Designing a nanobody against a HEPN domain-containing protein

The target, a HEPN domain-containing protein: MVNNNLREGLRWVDQAEADLKTAKDCLKDGNFYASAFFSQQCAEKALKAFLFFKGFRALITHSVLELLEKSSELEAVFNKFIDCGKELDRHYIGSRYPNFYPSGAPYQYYTREVAEKCINCAELILIESKKLMKG

The starting nanobody, numbered sequentially rather than by an antibody scheme: QVQLQESGGGLVQAGGSLRLSCAASGSSLSDLVMDWDRQAPGKQRELVATILTLGSTDYADSVKGRFTISRDNAKNTVYLQMNSLKPEDTAVYYCNAFDVFKTADGAEYWGQGTQVTVSS

Folding the sequences together gives this model.
């Protein structure tokens, strides 16, 4: 019944976990912009994993907020992460492209505090997605 | 396999303090999200406090300002400092660990619990 959906969801969890580890390694190395980016990647994949597990298809958005809103229709607990989605979405583009800023390069706009906040957000979303995929 | 052992519970007067400890073995706290949960008789288990892998903390509204979760990675131990205790804090307190980096199977671990009783 759910084995194909669960199998696909677990592939996305596996990559989300790898992205979270990458985000934490970047934090240790002082690469705060990359840490924020990979935190967004972790959260995006974690929510896609949950939605694939629930039988959704064609999840083409990169927006953590949109994925959270969709996920909360199925499990209200995801509503508590809406502010996390807003934070992480800023970093999908903002961590990589200079034209997002009036001057300088994206990496100059990132701090340890921002990176830590992003990791915490991603960790919370990943944990909840994994818990709800087990039952 | 992660094993969790709680200690520090007991009987205390209202307004008093206790410190609970949760010693972990089988994995490093740096990979674990650690929770304290509690369950009073006839009530559902509720989350009391969380400490994330980077040390960020969060609390249930009912305990904010009174309880503090912390950890000592060298001792592989998480603490719950409970101040200004109230009779409604009476419950069995459970330590919980979630391994963030394991695949879905076998990621969550629970201790046996420790009783906290607050007399009025």
């Amino acid at each position: 019944m759910v084995n194909n959906n669960l199998r696909e969801g677990l592939r996305w969890v596996d990559q989300a976990e790898a992205d979270l580890k990458t985000a934490k390694d970047c934090l240790k190395d002082g690469n705060f912009y990359a840490s924020a980016f990979f935190s967004q990647q972790c959260a995006e994949k974690a929510l896609k994993a949950f939605l694939f597990f629930k039988g959704f298809r064609a999840l083409i958005t990169h927006s953590v907020l949109e994925l959270l809103e969709k996920s909360s229709e199925l499990e209200a607990v995801f509503n508590k992460f809406i502010d996390c989605g807003k934070e992480l979405d800023r970093h999908y583009i903002g961590s990589r492209y200079p034209n997002f800023y009036p001057s300088g390069a994206p990496y100059q706009y990132y701090t340890r505090e921002v990176a830590e906040k992003c990791i915490n957000c991603a960790e919370l979303i990943l944990i909840e997605s994994k818990k709800l995929m087990k039952g | 396999q992660v094993q969790l052992q709680e200690s520090g519970g007991g009987l205390v007067q209202a307004g008093g303090s206790l410190r609970l400890s949760c010693a972990a073995s089988g994995s490093s706290l740096s990979d674990l999200v650690m929770d304290w949960d509690r369950q009073a008789p006839g009530k559902q288990r509720e989350l009391v406090a969380t400490i994330l892998t980077l040390g960020s903390t969060d609390y249930a509204d009912s305990v904010k300002g009174r309880f503090t979760i912390s950890r000592d990675n060298a001792k592989n131990t998480v603490y719950l400092q409970m101040n200004s205790l109230k009779p409604e804090d009476t419950a069995v307190y459970y330590c919980n660990a979630f391994d963030v980096f394991k695949t879905a199977d076998g990621a969550e671990y629970w201790g046996q619990g420790t009783q906290v009783t607050v007399s009025s």

Every structure and change in binding described here is computed, not measured.

Trial 1. Would F98Y+A104Y, both in CDR3, be preferred over the starting nanobody?

Result: No; predicted binding is about equal, so the start remains the running best. Tyr98 rests on target Ile127, Lys130 and Lys131 just as phenylalanine does. Tyr104 reaches target Leu6 and Leu10, and binder Thr103 picks up target Val13, but the extra contact brings no evident benefit.

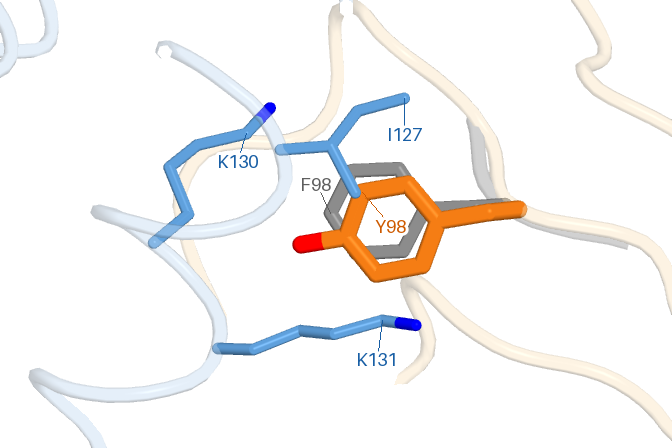
F98Y beside target Ile127, Lys130 and Lys131, with the old side chain gray, the new one orange and target residues blue. The close-ups each come from a single predicted structure, whose polar contacts are dashed; the text follows the consensus of the predictions, so the two can differ.

Trial 2. Suppose F98K+F101Y is present in CDR3. Does the nanobody become a poorer binder?

Result: No, it is predicted to be a better one, and both swaps carry forward. Tyr101 keeps the ring's packing on target Leu20 and Lys21 and now hydrogen-bonds to Lys24. Lys98 retains only target Ile127. The new hydroxyl plausibly helps, though neither swap is tested alone.

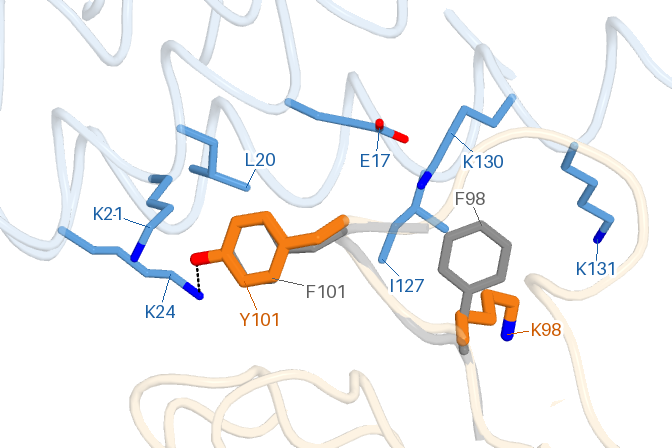
F98K+F101Y with target Leu20, Lys21, Lys24 and Ile127.

Trial 3. Is T103K, in CDR3, worth synthesizing for tighter binding?

Result: No, it is expected to bind far worse and is dropped. Thr103 touches target Leu10 and hydrogen-bonds to Glu17. The longer lysine trades both for a salt bridge to target Asp14, apparently a poor exchange.

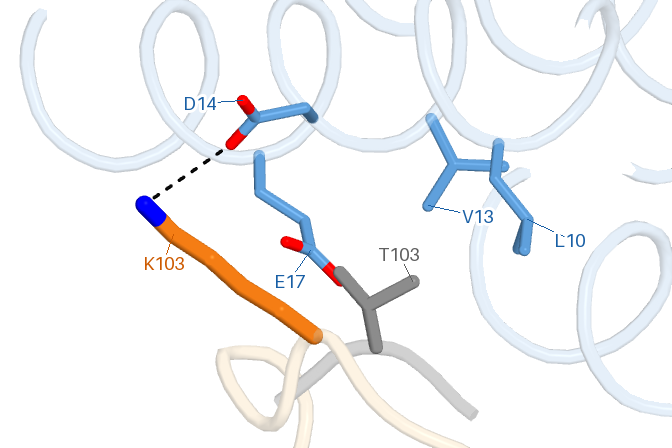
T103K with target Leu10, Asp14 and Glu17.

Trial 4. Claim: L52D+S56T, in CDR2, binds better than the running best. Agree or disagree?

Result: Disagree; modelled binding is far worse. Leu52 lies against target Asn120 and Leu124, while Ser56 only grazes Asn120. The variant cannot be placed reliably, so its contacts are unknown, but a charge beside target Leu124 is a plausible cost.

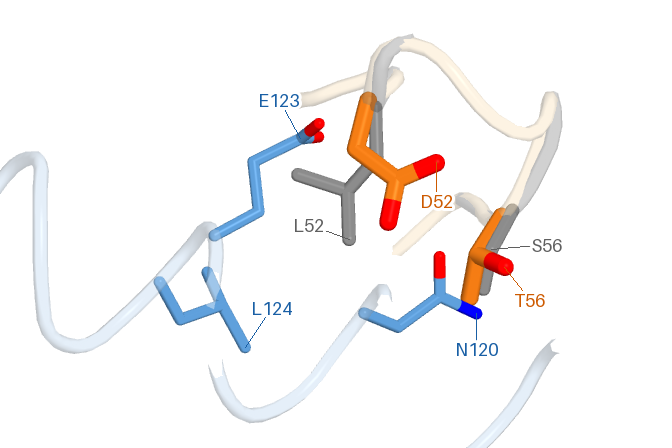
L52D+S56T laid onto the earlier pose, near target Asn120, Glu123 and Leu124.

Trial 5. If the running best acquires L52A+D105N, which way does binding move?

Result: Sharply downward in the prediction, with no dependable pose. Asp105 in CDR3 hardly meets target Lys134, so suspicion falls on alanine being too short to replace Leu52 against target Leu124.

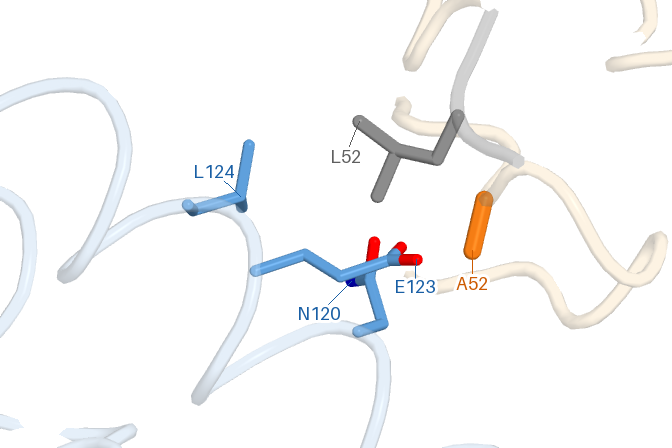
L52A with target Asn120, Glu123 and Leu124.

Trial 6. Would L52I+A104W be preferred over the running best?

Result: No, the running best is predicted to bind far better. The variant has no trustworthy pose. Isoleucine branches closer to the backbone than Leu52, and tryptophan adds bulk where Ala104 makes a backbone hydrogen bond to target Lys134; either could spoil the fit.

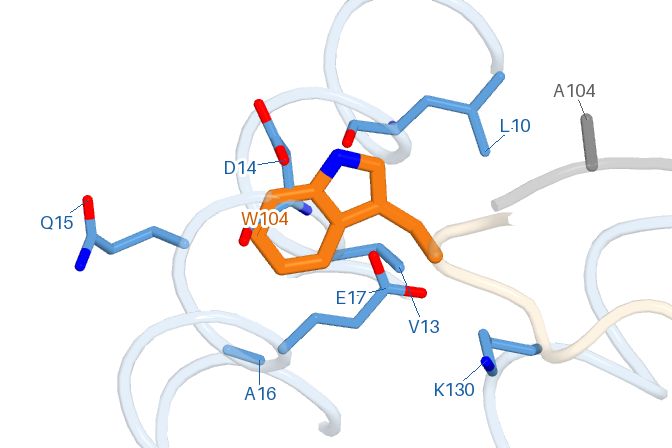
A104W laid onto the earlier pose, near target Leu10, Val13, Asp14 and Glu17.

Trial 7. Suppose Y101M is present. Does binding suffer?

Result: Yes, computed binding is far poorer. Methionine still touches target Leu20, Lys21 and Lys24 but loses the hydrogen bond to Lys24, and binder Val33 leaves target Glu123. A flexible chain seems a weak substitute for a rigid ring with a polar tip.

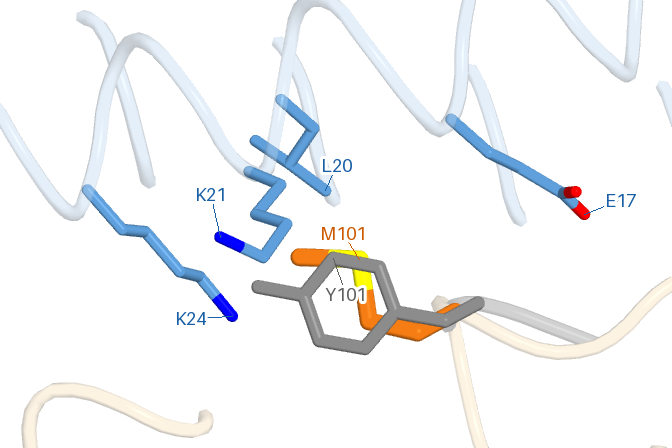
Y101M with target Leu20, Lys21 and Lys24.

Trial 8. Is L54G, in CDR2, worth making if the goal is tighter binding?

Result: No, it is predicted to bind far worse, and its placement is uncertain. Leu54 nestles against target Leu27, Glu116 and Ile119. Glycine has no side chain to cover that largely greasy patch and may also loosen the loop.

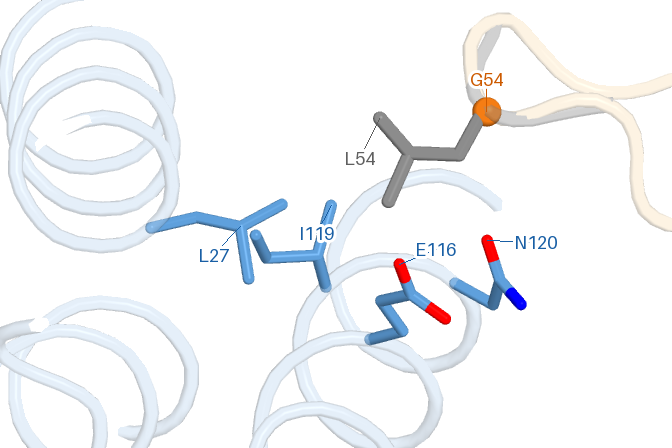
L54G laid onto the earlier pose, near target Leu27, Glu116 and Ile119.

Trial 9. Claim: S56Y+Y101K improves on the running best. Agree or disagree?

Result: Disagree; it is expected to bind worse. Tyr56 gains packing on target Asn120, but Lys101 holds no lasting contact, and binder Val100 loses its backbone hydrogen bond to target Lys130. Target Lys21 and Lys24 may repel a lysine where they accommodate tyrosine.

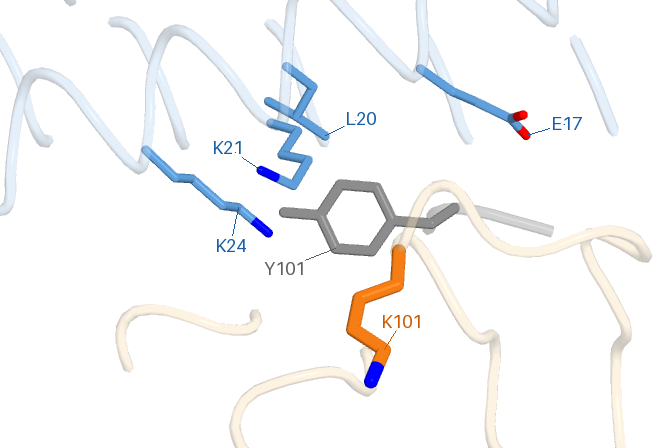
Y101K with target Glu17, Leu20, Lys21 and Lys24.

Trial 10. If the running best takes on T103W, where does binding go?

Result: Downward, by prediction. Tryptophan covers target Leu10 and Val13, and binder Tyr101 adds packing on target Lys24, but threonine's hydrogen bond to target Glu17 disappears. As with lysine, a larger side chain seems not to repay that loss.

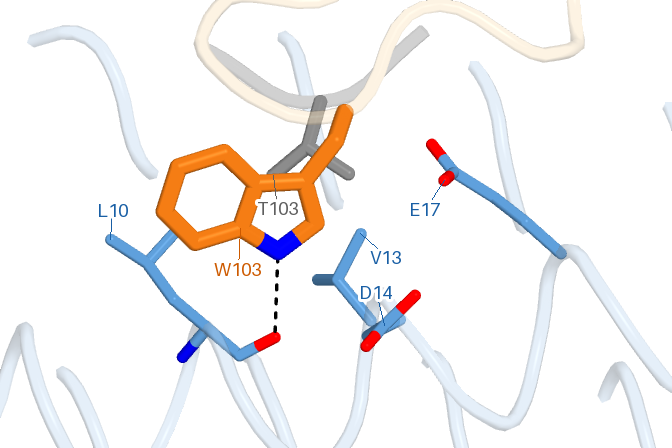
T103W with target Leu10, Val13 and Glu17.

Trial 11. Would A107F, in CDR3, be preferred for engaging the target?

Result: Yes, it is predicted to bind better and joins the running best. Alanine merely brushes target Lys134, whereas phenylalanine lies against Ile127, Lys130, Lys131 and Lys134. Lysines have long hydrocarbon stems, which probably make a good seat for the ring. Binder Tyr101 also gains contact with target Glu17.

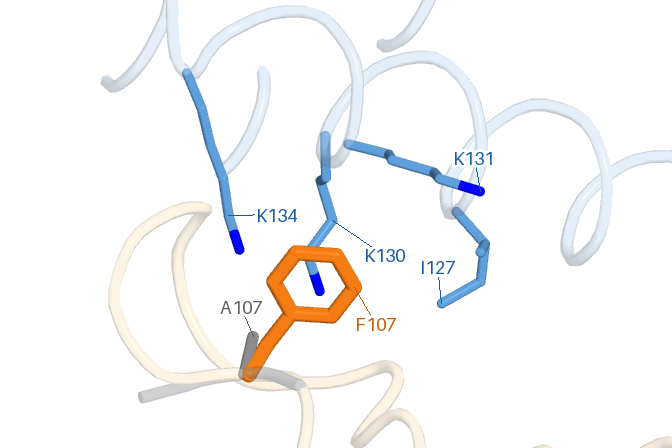
A107F with target Ile127, Lys130, Lys131 and Lys134.

Trial 12. Suppose V33T+L54P is present. Is this a poorer binder?

Result: Yes, far poorer in the prediction, with no reliable pose. Val33 in CDR1 leans on target Glu123, and threonine makes that spot more polar. Proline constrains the backbone and lacks leucine's reach toward target Leu27 and Ile119. Either could be responsible.

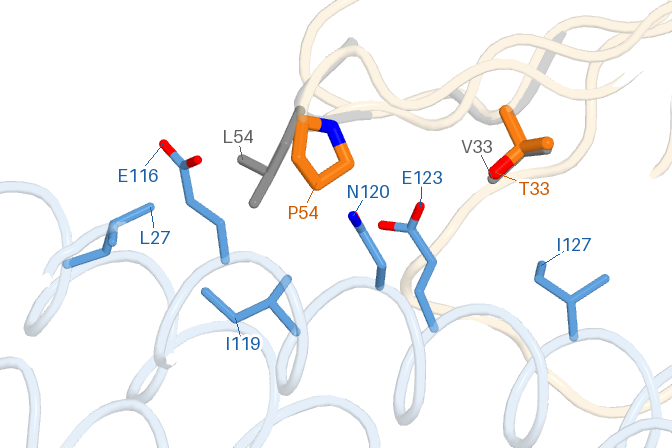
V33T+L54P laid onto the earlier pose, near target Leu27, Ile119, Glu123 and Ile127.

Trial 13. Is S56N+V100E worth synthesizing for a tighter hold?

Result: No, modelled binding is far worse. Asn56 settles on target Asn120. Glu100 keeps valine's contacts with target Leu20, Glu123 and Ile127 and forms a salt bridge to Lys24, but puts its negative charge near Glu123. Binder Tyr101 also loses target Leu20. Repulsion may outweigh the bridge.

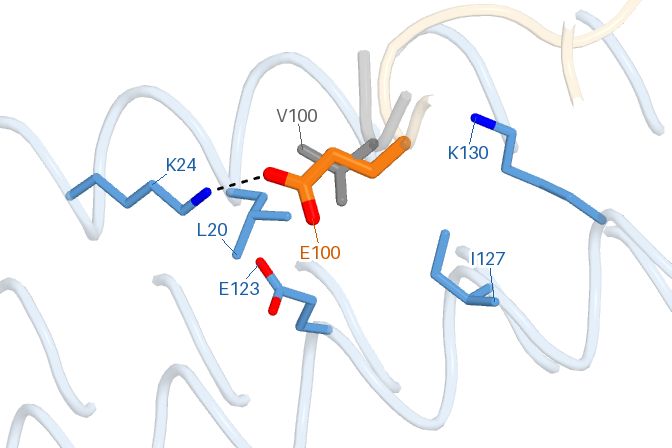
V100E with target Leu20, Lys24, Glu123 and Ile127.

Trial 14. Claim: S30D+D99H binds better than the running best. Agree or disagree?

Result: Agree; predicted binding improves, and both swaps are kept. In CDR1, Ser30 scarcely reaches target Lys24, while Asp30 makes a backbone hydrogen bond to it and brings a complementary charge. His99 in CDR3 keeps aspartate's backbone hydrogen bond to target Lys130, so the contacts leave its contribution unexplained.

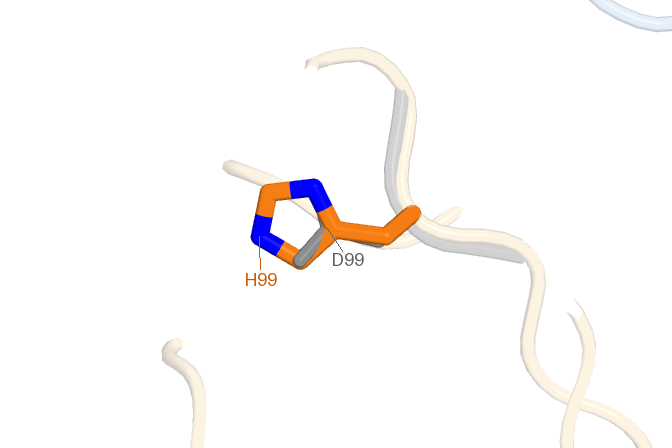
D99H, with no target residue close enough to draw.

Trial 15. If V33R+V100A enters the running best, which way does binding move?

Result: Steeply downward, as computed, and the variant has no clear placement. Arginine could pair with target Glu123 but may be too large for Val33's space. Alanine would thin Val100's packing on target Leu20, Glu123 and Ile127.

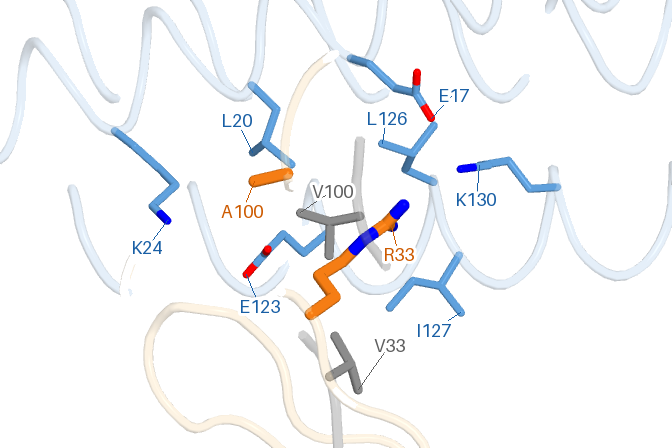
V33R+V100A with target Leu20, Glu123 and Ile127.

Trial 16. Would D58S+T103S be preferred over the running best?

Result: Yes, it is expected to bind better, and both swaps carry forward. By now Thr103 only rests on target Val13; serine restores the hydrogen bond to Glu17. Binder Val33 also regains target Ile127. Position 58 in CDR2 has no stable target contact before or after, though removing its charge could still matter.

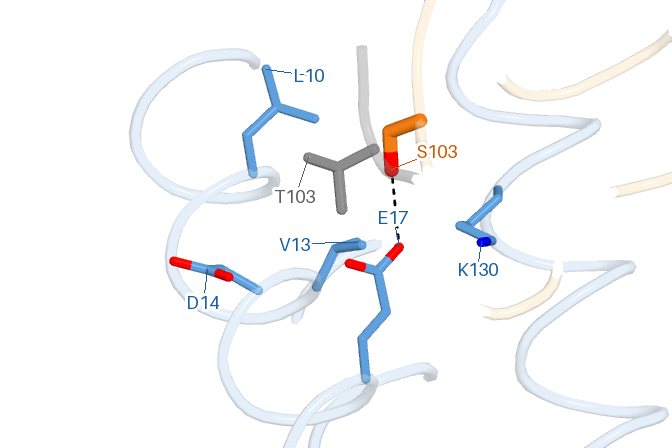
T103S with target Leu10, Val13 and Glu17.

Trial 17. Suppose L52M+S103I is present. Does binding weaken?

Result: Yes, it is predicted to weaken greatly. Met52 keeps target Asn120 and Leu124 and adds Glu123. Ile103 exchanges the hydrogen bond to target Glu17 for packing on Leu10 and Val13, and binder Asp30 loses its bond to target Lys24. This echoes T103W, although methionine may share the blame.

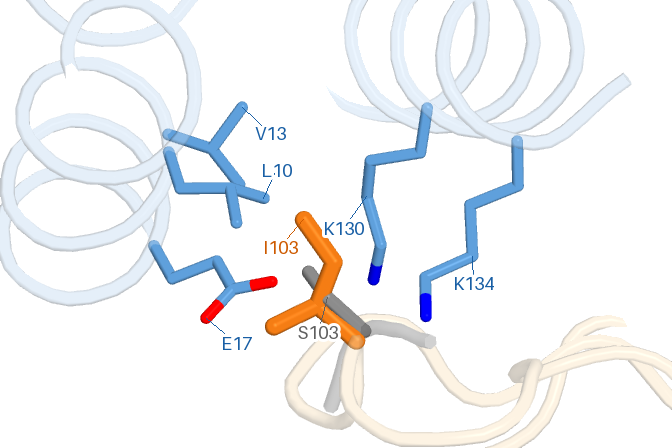
S103I with target Leu10, Val13 and Glu17.

Trial 18. Is L52F+L54S worth making for tighter binding?

Result: No, computed binding is far worse. Phe52 keeps leucine's partners, but Ser54 gives up target Glu116 and Ile119 and only skims Leu27. Binder His99 loses its bond to target Lys130, and binder Val100 leaves target Leu20. New contacts, including a salt bridge from binder Glu108 to target Lys131, apparently cannot compensate.

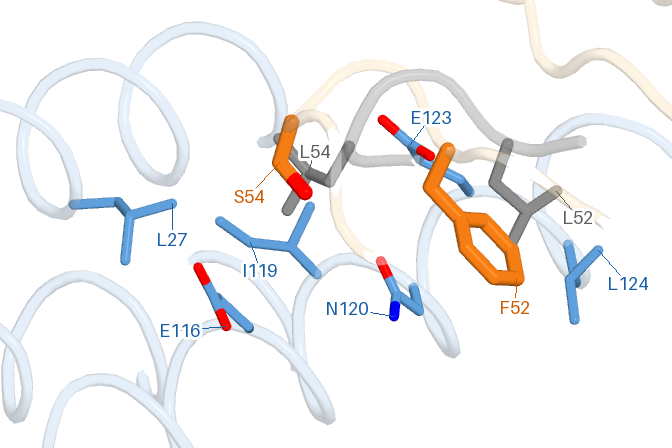
L52F+L54S with target Leu27, Ile119, Asn120 and Leu124.

The overall best design, from trial 16, carries S30D+D58S+F98K+D99H+F101Y+T103S+A107F and is predicted to bind far better than the start, with a confidently modelled interface.

Its sequence: QVQLQESGGGLVQAGGSLRLSCAASGSSLDDLVMDWDRQAPGKQRELVATILTLGSTSYADSVKGRFTISRDNAKNTVYLQMNSLKPEDTAVYYCNAKHVYKSADGFEYWGQGTQVTVSS

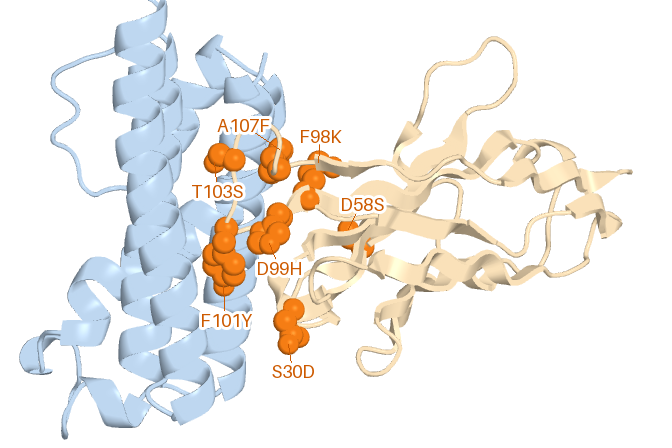
The final complex, with the target pale blue, the binder pale orange and side chains that differ from the start as orange spheres.

Against this helical target surface, the predictions favor keeping the binder's hydrophobic core of contacts: Leu52 on target Asn120 and Leu124, Leu54 on target Leu27 and Ile119, and Val33 and Val100 on target Glu123 and Ile127. Of these, only Leu54 is tested alone. They also favor aromatic rings against the target's lysines, with binder Tyr101 by Lys21 and Lys24 and binder Phe107 by Lys130, Lys131 and Lys134.

Around that core, the favored design holds a set of hydrogen bonds. A small hydroxyl side chain at binder position 103 reaches target Glu17, binder Thr53 meets target Lys24 and Glu123, and backbone bonds link binder Asp30 to target Lys24 and CDR3 to target Lys130 and Lys134. The predictions disfavor variants that replace Leu52, shrink Leu54, remove the ring at 101, enlarge 103 or place an acid at 100 beside target Glu123, even when a new salt bridge comes with the change.